The target is a bacterial arginase.

Target sequence: MEERLADRLIQVGLRTVNDHHRDQFKRFGVEVIEAAHFNDDLRLDLTTPVYISMDLDGLDPAFAPGVSHREPGGLTTRQVINLIQSVDQPIVVADIVELNPARDVANLTAGVAAKLLKEIAGMMVKTRG

Starting binder: SRSMRILKKATRQAISYAKEHGYKLTVNITVYDEDGREIPFDPDDDDIDDSDDDIEIEQVLNN

Computed backbone of the complex, before any changes:
């Protein structure tokens, strides 16, 4: 059914993907961008369709306070947007995790998630059209 | 909550935008309550208790 197209998994945000999800990612050749491995020199050599998993707690709580575990020293919203805009392969899935509405402040985190979804959808059309 | 409605609307808009251009975007949203329990997220089940959310979402899309 699916053919494995890539050996690389890049995941946005700090998270552990369970074994079932990893098996599906490998079968699709999906790349996930991890925030924990982010640095200014990070270059994505994307050769396969992209699965974007955005863990909101990978952003600094100054940008995304509405998460269960606030860990200072995370990404800015601009950094994540720039990373999404750098994707030059087809995007097939958007996964947003860790929103905690009870901890959100002035709907800031919901607004960030909304913006990221729109950037992902825009890039999907751009990369597949 | 208002945060939930903002995200539900953005999810619907993202899926619809992709579909209008001939593509299927799969969106998975995981949301937690104050006790750390995952709660249901259905973007088509919109709790209507504040209409101002619609205006904010549309402005983001148009920029």
């Amino acid at each position: 059914m699916e053919e494995r197209l890539a050996d690389r998994l890049i995941q946005v945000g700090l998270r552990t993907v369970n074994d079932h999800h990893r098996d599906q990612f490998k079968r699709f050749g999906v790349e996930v961008i991890e925030a924990a491995h982010f640095n200014d020199d990070l270059r994505l050599d994307l050769t396969t369709p992209v699965y974007i998993s955005m863990d909101l707690d990978g952003l600094d709580p100054a940008f995304a306070p509405g998460v269960s575990h606030r860990e200072p020293g995370g990404l800015t919203t601009r950094q994540v947007i720039n990373l999404i805009q750098s994707v030059d392969q087809p995007i097939v899935v958007a996964d947003i995790v860790e929103l905690n509405p009870a901890r959100d402040v002035a709907n800031l985190t919901a607004g960030v998630a909304a913006k990221l979804l729109k950037e992902i959808a825009g890039m999907m059309v751009k990369t597949r059209g | 909550s208002r945060s939930m409605r903002i995200l539900k609307k953005a999810t619907r808009q993202a899926i619809s935008y992709a579909k209008e251009h001939g593509y299927k975007l799969t969106v998975n949203i995981t949301v937690y309550d104050e006790d750390g329990r995952e709660i249901p997220f259905d973007p088509d089940d919109d709790d209507i208790d504040d209409s101002d959310d619609d205006i904010e979402i549309e402005q983001v899309l148009n920029n």

All structures and binding effects described here are computed predictions, not measurements.

Trial 1. Would you keep or drop the binder variant Ser3Val/Ala18Leu, judged against the starting design as the reference?

Result: Drop it; predicted binding suffers badly. Both changes lie in the binder's first helix. Valine stays against target Asp104 and Asn107 but loses serine's hydrogen bonds to them, while Leu18 gains contact with target Ala121 and Met124. The lost bonds are a plausible cause, though neither change is tested alone.

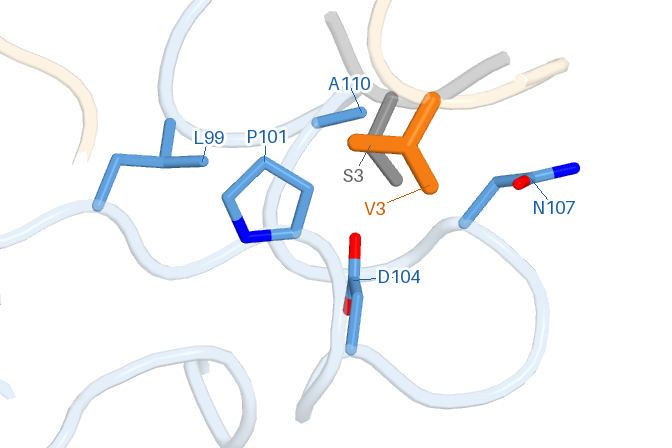
Ser3Val, with the old side chain gray, the new one orange, and target residues, including Asp104 and Asn107, blue. Only one of the repeated predictions is pictured each time, with dashes for its possible hydrogen bonds; the text counts only contacts that most of the models share.

Trial 2. Could you tell me whether Tyr17Phe tends to improve or spoil predicted binding?

Result: It seems to do neither, so the reference stays. Either ring on the first helix rests against target Ala121 and Val125, suggesting that this nonpolar patch has little use for the hydroxyl.

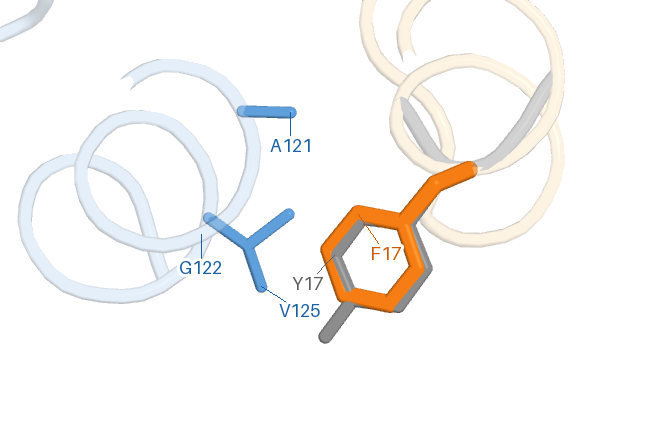
Tyr17Phe beside target Ala121, Gly122 and Val125.

Trial 3. If we make Leu7Asp, do we lose predicted affinity?

Result: Yes, it falls sharply, and leucine stays. In the reference, this first-helix residue meets target Ala113. The variant cannot be placed reliably, so its contacts are unknown, but burying a charge against a nonpolar surface is probably costly.

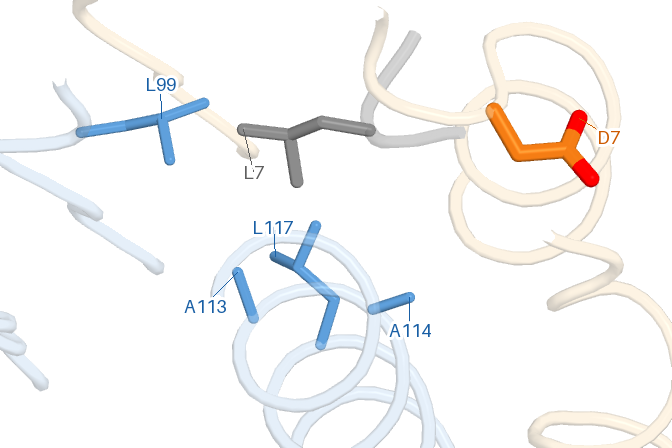
Leu7Asp, overlaid on the reference pose, near target Leu99, Ala113, Ala114 and Leu117.

Trial 4. True or false: Lys24Asp is predicted to bind less tightly than the reference.

Result: False; modelled binding is roughly equal, and lysine stays. Either loop residue only grazes target Val92, Met124 and Arg128, which may be why reversing the charge matters so little.

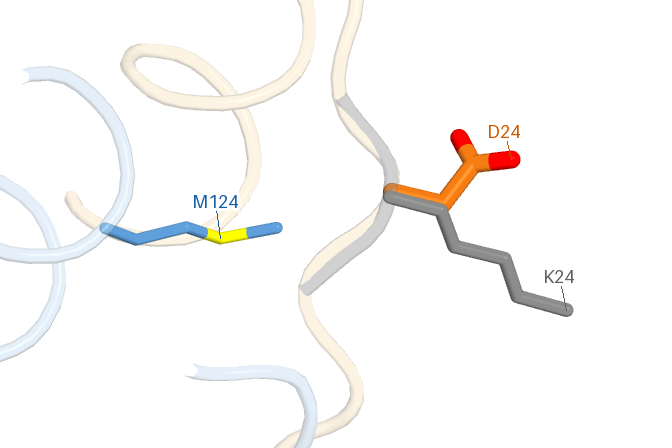
Lys24Asp near target Met124.

Trial 5. Would you keep Ile29Leu/Asp33Asn or drop it?

Result: Either way; predicted binding hardly shifts, so the reference stands. On the binder's strand, Leu29 keeps isoleucine's contact with target Ile96 and adds Leu99. In the following loop, Asn33 loses a backbone hydrogen bond to target Asn100. These effects may be small, or may cancel.

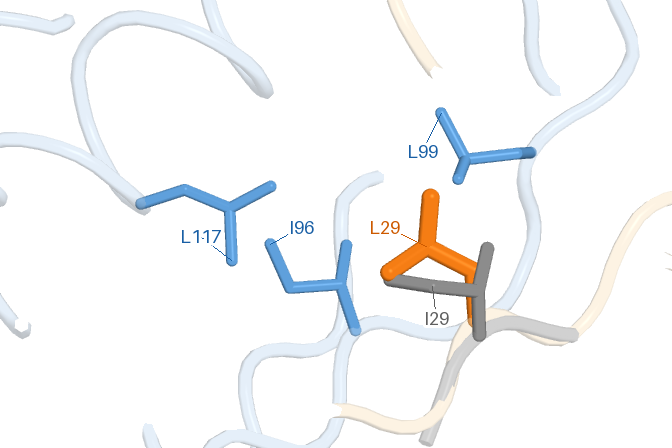
Ile29Leu with target Ile96, Leu99 and Leu117.

Trial 6. Is Leu61Ile expected to improve or spoil binding?

Result: Apparently neither, and leucine stays. It sits in the binder's second helix and only brushes target Lys118, while isoleucine makes no lasting contact. There seems to be little here to lose.

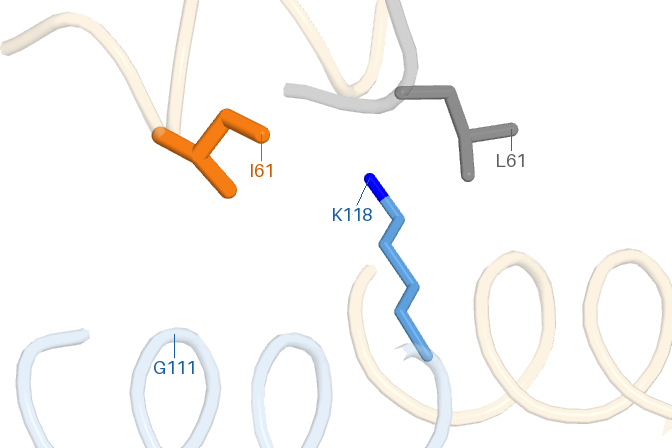
Leu61Ile near target Gly111 and Lys118, with the old binder overlaid on the new pose.

Trial 7. If we make Val60Asp, does modelled affinity fall?

Result: No, it is kept, though the change is not adopted. Valine lies against target Lys115 and Lys118. Aspartate might pair with those positive charges, yet forms no steady contact, again suggesting that the second helix contributes little.

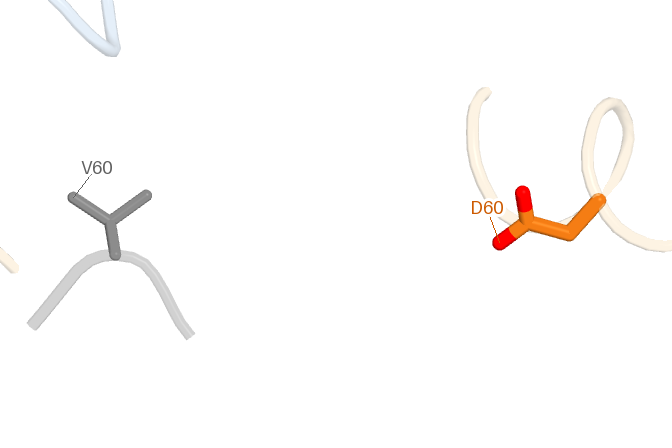
Val60Asp, with the old binder overlaid on the new pose and no target residue close enough to draw.

Trial 8. True or false: Ala10Ile weakens predicted binding relative to the reference.

Result: True, by a wide margin, so alanine stays. Its methyl group sits against target Ala114, whereas the variant finds no dependable placement. A bulky, branched side chain probably keeps the first helix from seating closely.

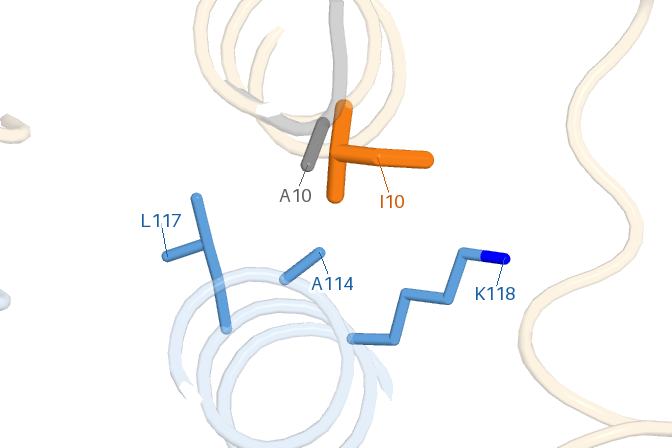
Ala10Ile with target Ala114, Leu117 and Lys118.

Trial 9. Would you keep or drop Ala10Ser/Asp33Ser?

Result: Drop it; predicted binding suffers. Ser10 still meets target Ala114, and Ser33 retains the backbone hydrogen bond to target Asn100. Elsewhere, binder Leu25 and Ile29 lose contact with target Val93 and Ile96, respectively. A hydroxyl may suit the snug site at position 10 poorly, but the two changes cannot be separated.

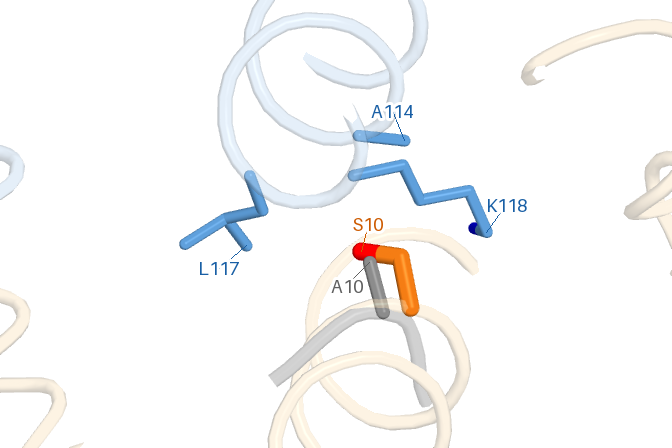
Ala10Ser with target Ala114, Leu117 and Lys118.

Trial 10. Does Arg2Met/Tyr32Phe tend to help or harm computed binding?

Result: It seems to do neither, and the reference holds. Met2, in the first helix, touches target Asn107 as arginine does. Loop residue Phe32 preserves the contact with target Glu98 and the backbone hydrogen bond with Leu99. Arginine's charge and tyrosine's hydroxyl both appear dispensable.

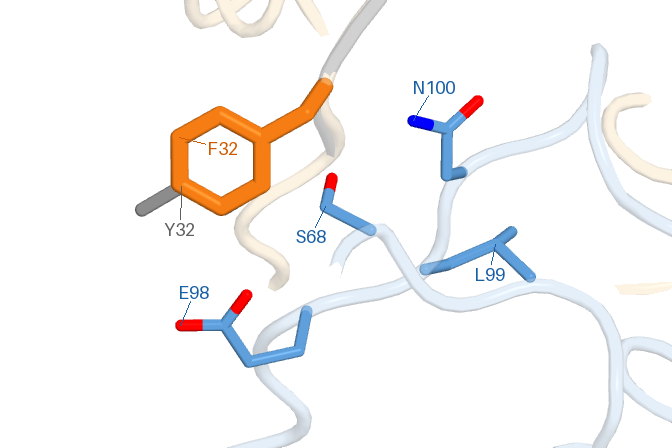
Tyr32Phe among target Ser68, Glu98, Leu99 and Asn100.

Trial 11. If we make Ala14Gln, do we lose predicted affinity?

Result: No, we gain it, and this variant becomes the reference. From the first helix, alanine reaches only target Leu117, while glutamine also lies against Lys118 and Ala121. Its longer side chain probably fills unused space along the target helix. Nearby contacts shift too, with binder Tyr17 gaining target Gly122 and binder Leu25 losing target Val93 and Met124.

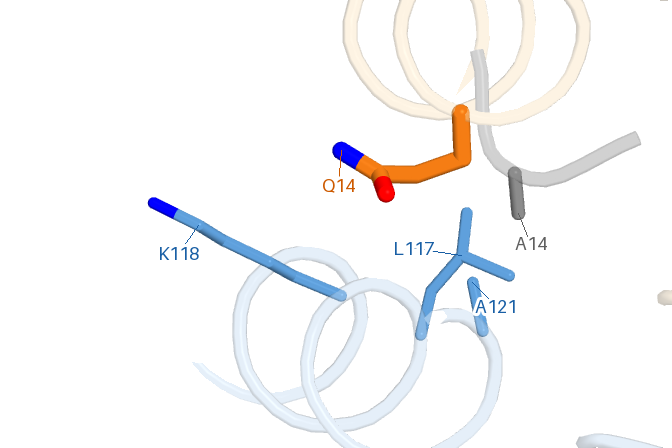
Ala14Gln with target Leu117, Lys118 and Ala121.

Trial 12. True or false: adding Leu7Met/Thr30His gives weaker predicted binding than the new reference.

Result: False; it is modelled to bind more tightly and becomes the reference. Flexible, nonpolar Met7 keeps leucine's contacts with target Ala113 and Ala114 and extends to Leu99 and Leu117. On the strand, His30 retains the backbone hydrogen bond with target Ile96 and contact with Val97, and adds Asp95. Fuller packing at either position could explain the gain.

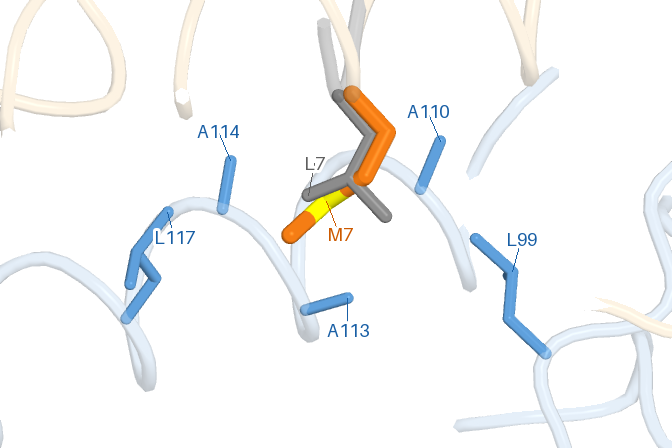
Leu7Met among target Leu99, Ala113, Ala114 and Leu117.

Trial 13. Would you keep His21Gln/Ile29Ala or drop it?

Result: Drop it; predicted binding suffers greatly. In the reference, His21 in the first helix touches target Val125 and makes a backbone hydrogen bond to Arg128, while binder Ile29 rests on target Ile96. The variant has no reliable pose. Losing nonpolar bulk from the strand may be responsible, but so may replacing histidine.

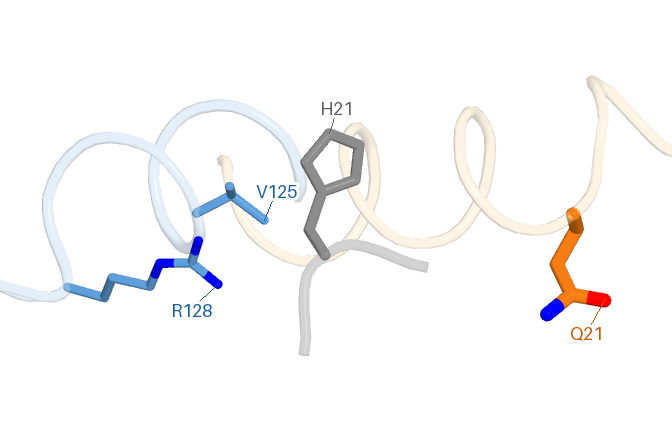
His21Gln, overlaid on the reference pose, beside target Val125 and Arg128.

Trial 14. Could you say whether Lys24Asp improves or spoils predicted binding in the current reference?

Result: Again it seems to do neither, and lysine stays. Neither side chain holds a contact with the target now, consistent with a loop position outside the working interface.

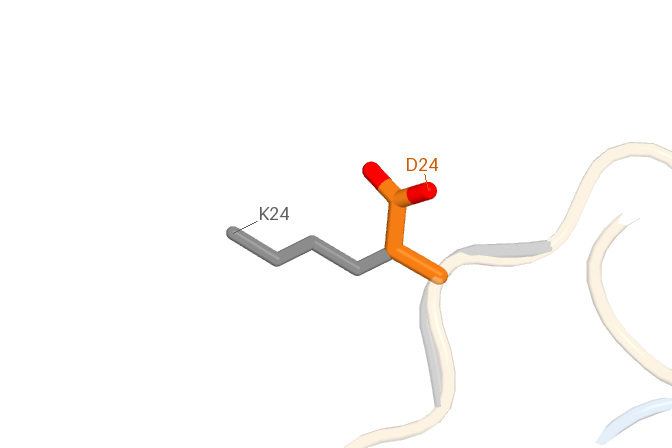
Lys24Asp, with no target residue near enough to draw.

Trial 15. If we make Glu34Lys, does computed affinity drop?

Result: No, it holds about level, and the reference is unchanged. Both loop residues merely skim target Asn100 and Ala102, so the sign of the charge probably matters little.

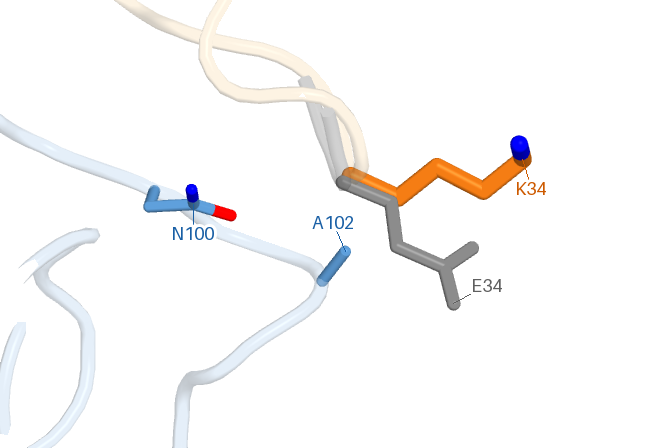
Glu34Lys near target Asn100 and Ala102.

Trial 16. True or false: Met4Ala/Val31Ala is expected to bind less tightly than the reference.

Result: True; predicted binding is far weaker, and the pair is dropped. Strand residue Val31 covers target Leu99 and Pro101, but alanine reaches only Leu99. In the first helix, Ala4 settles against target Pro101, which methionine only brushes. Trimming both side chains probably leaves this nonpolar patch underfilled.

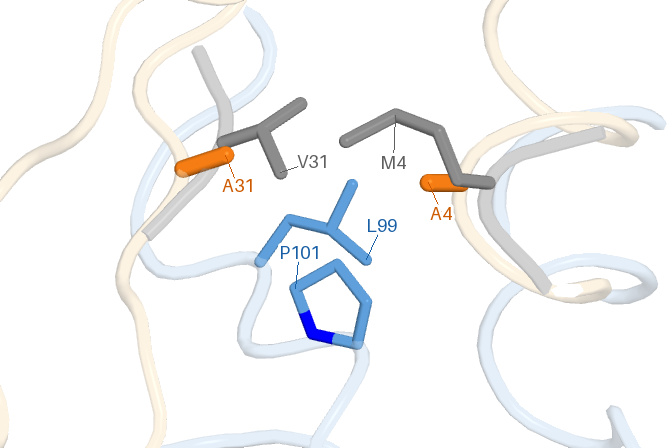
Met4Ala/Val31Ala beside target Leu99 and Pro101.

Trial 17. Would you keep or drop Tyr23Val?

Result: Either way; predicted binding is about the same, so tyrosine stays. In this loop, valine still meets target Val125 and Arg128 but gives up Met124 and the hydrogen bond to the backbone of Ile91. Those extra contacts apparently add little.

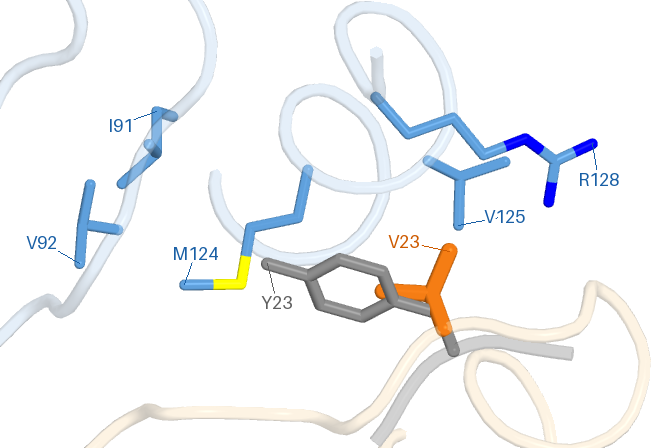
Tyr23Val with target Ile91, Met124, Val125 and Arg128.

Trial 18. Does Ser3Val/Ile29Ala tend to improve or spoil modelled binding?

Result: It spoils it severely and is not adopted. Val3 touches target Leu99 and Ala110 but forfeits serine's hydrogen bonds to Asp104 and Asn107. Ala29 scarcely reaches target Ile96, and binder Met7 loses target Ala114 and Leu117. Each change also appears in an earlier pair that fares badly, casting suspicion on both without isolating either.

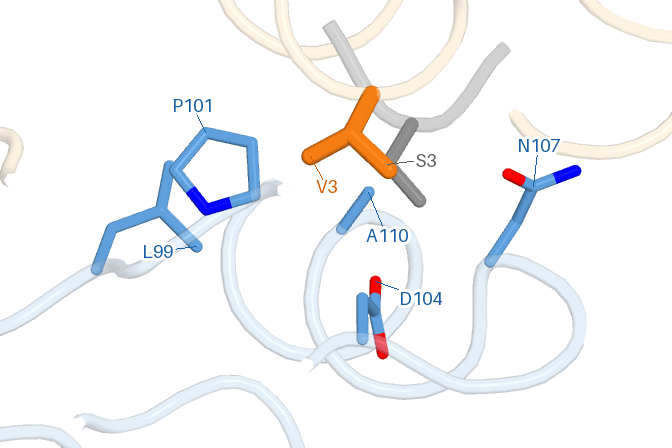
Ser3Val among target Leu99, Pro101, Asp104, Asn107 and Ala110.

The best design comes from trial 12, carries Leu7Met/Ala14Gln/Thr30His, and is predicted to bind far better than the start, with a confidently modelled interface.

Final binder: SRSMRIMKKATRQQISYAKEHGYKLTVNIHVYDEDGREIPFDPDDDDIDDSDDDIEIEQVLNN

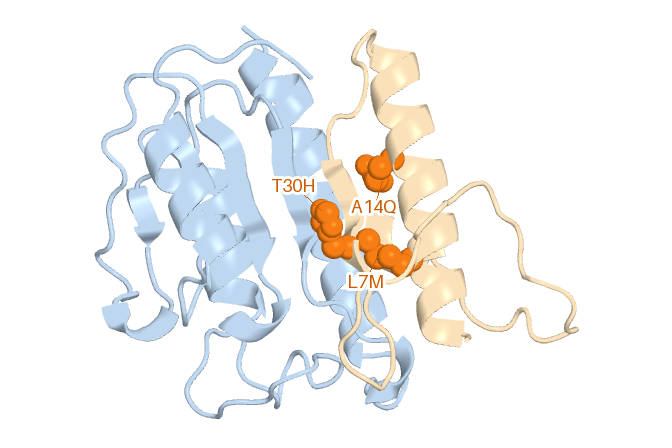
The final complex, with the target pale blue, the binder pale orange, and the Leu7Met/Ala14Gln/Thr30His side chains as orange spheres.

What does this target want from a binder?

The predictions favor a helix fitted closely to the target surface from Asn107 to Val125. On the binder, that means a nonpolar side chain at 7, a small alanine at 10 and a longer glutamine at 14, with either tyrosine or phenylalanine serving at 17. Methionine at 7 is favored together with histidine at 30. Serine at 3 appears useful for hydrogen bonding to target Asp104 and Asn107.

Alongside the helix, binder residues 26 to 32 pair backbone to backbone with target Ala94 to Leu99. Paired changes suggest keeping nonpolar bulk here, with isoleucine or leucine at 29 and valine at 31.

The predictions disfavor aspartate at binder position 7 and isoleucine at 10 and, less certainly, valine at 3, serine at 10 and alanine at 29 or 31. Binder positions 2, 23, 24, 32, 34, 60 and 61 tolerate the changes tried, without predicted gain.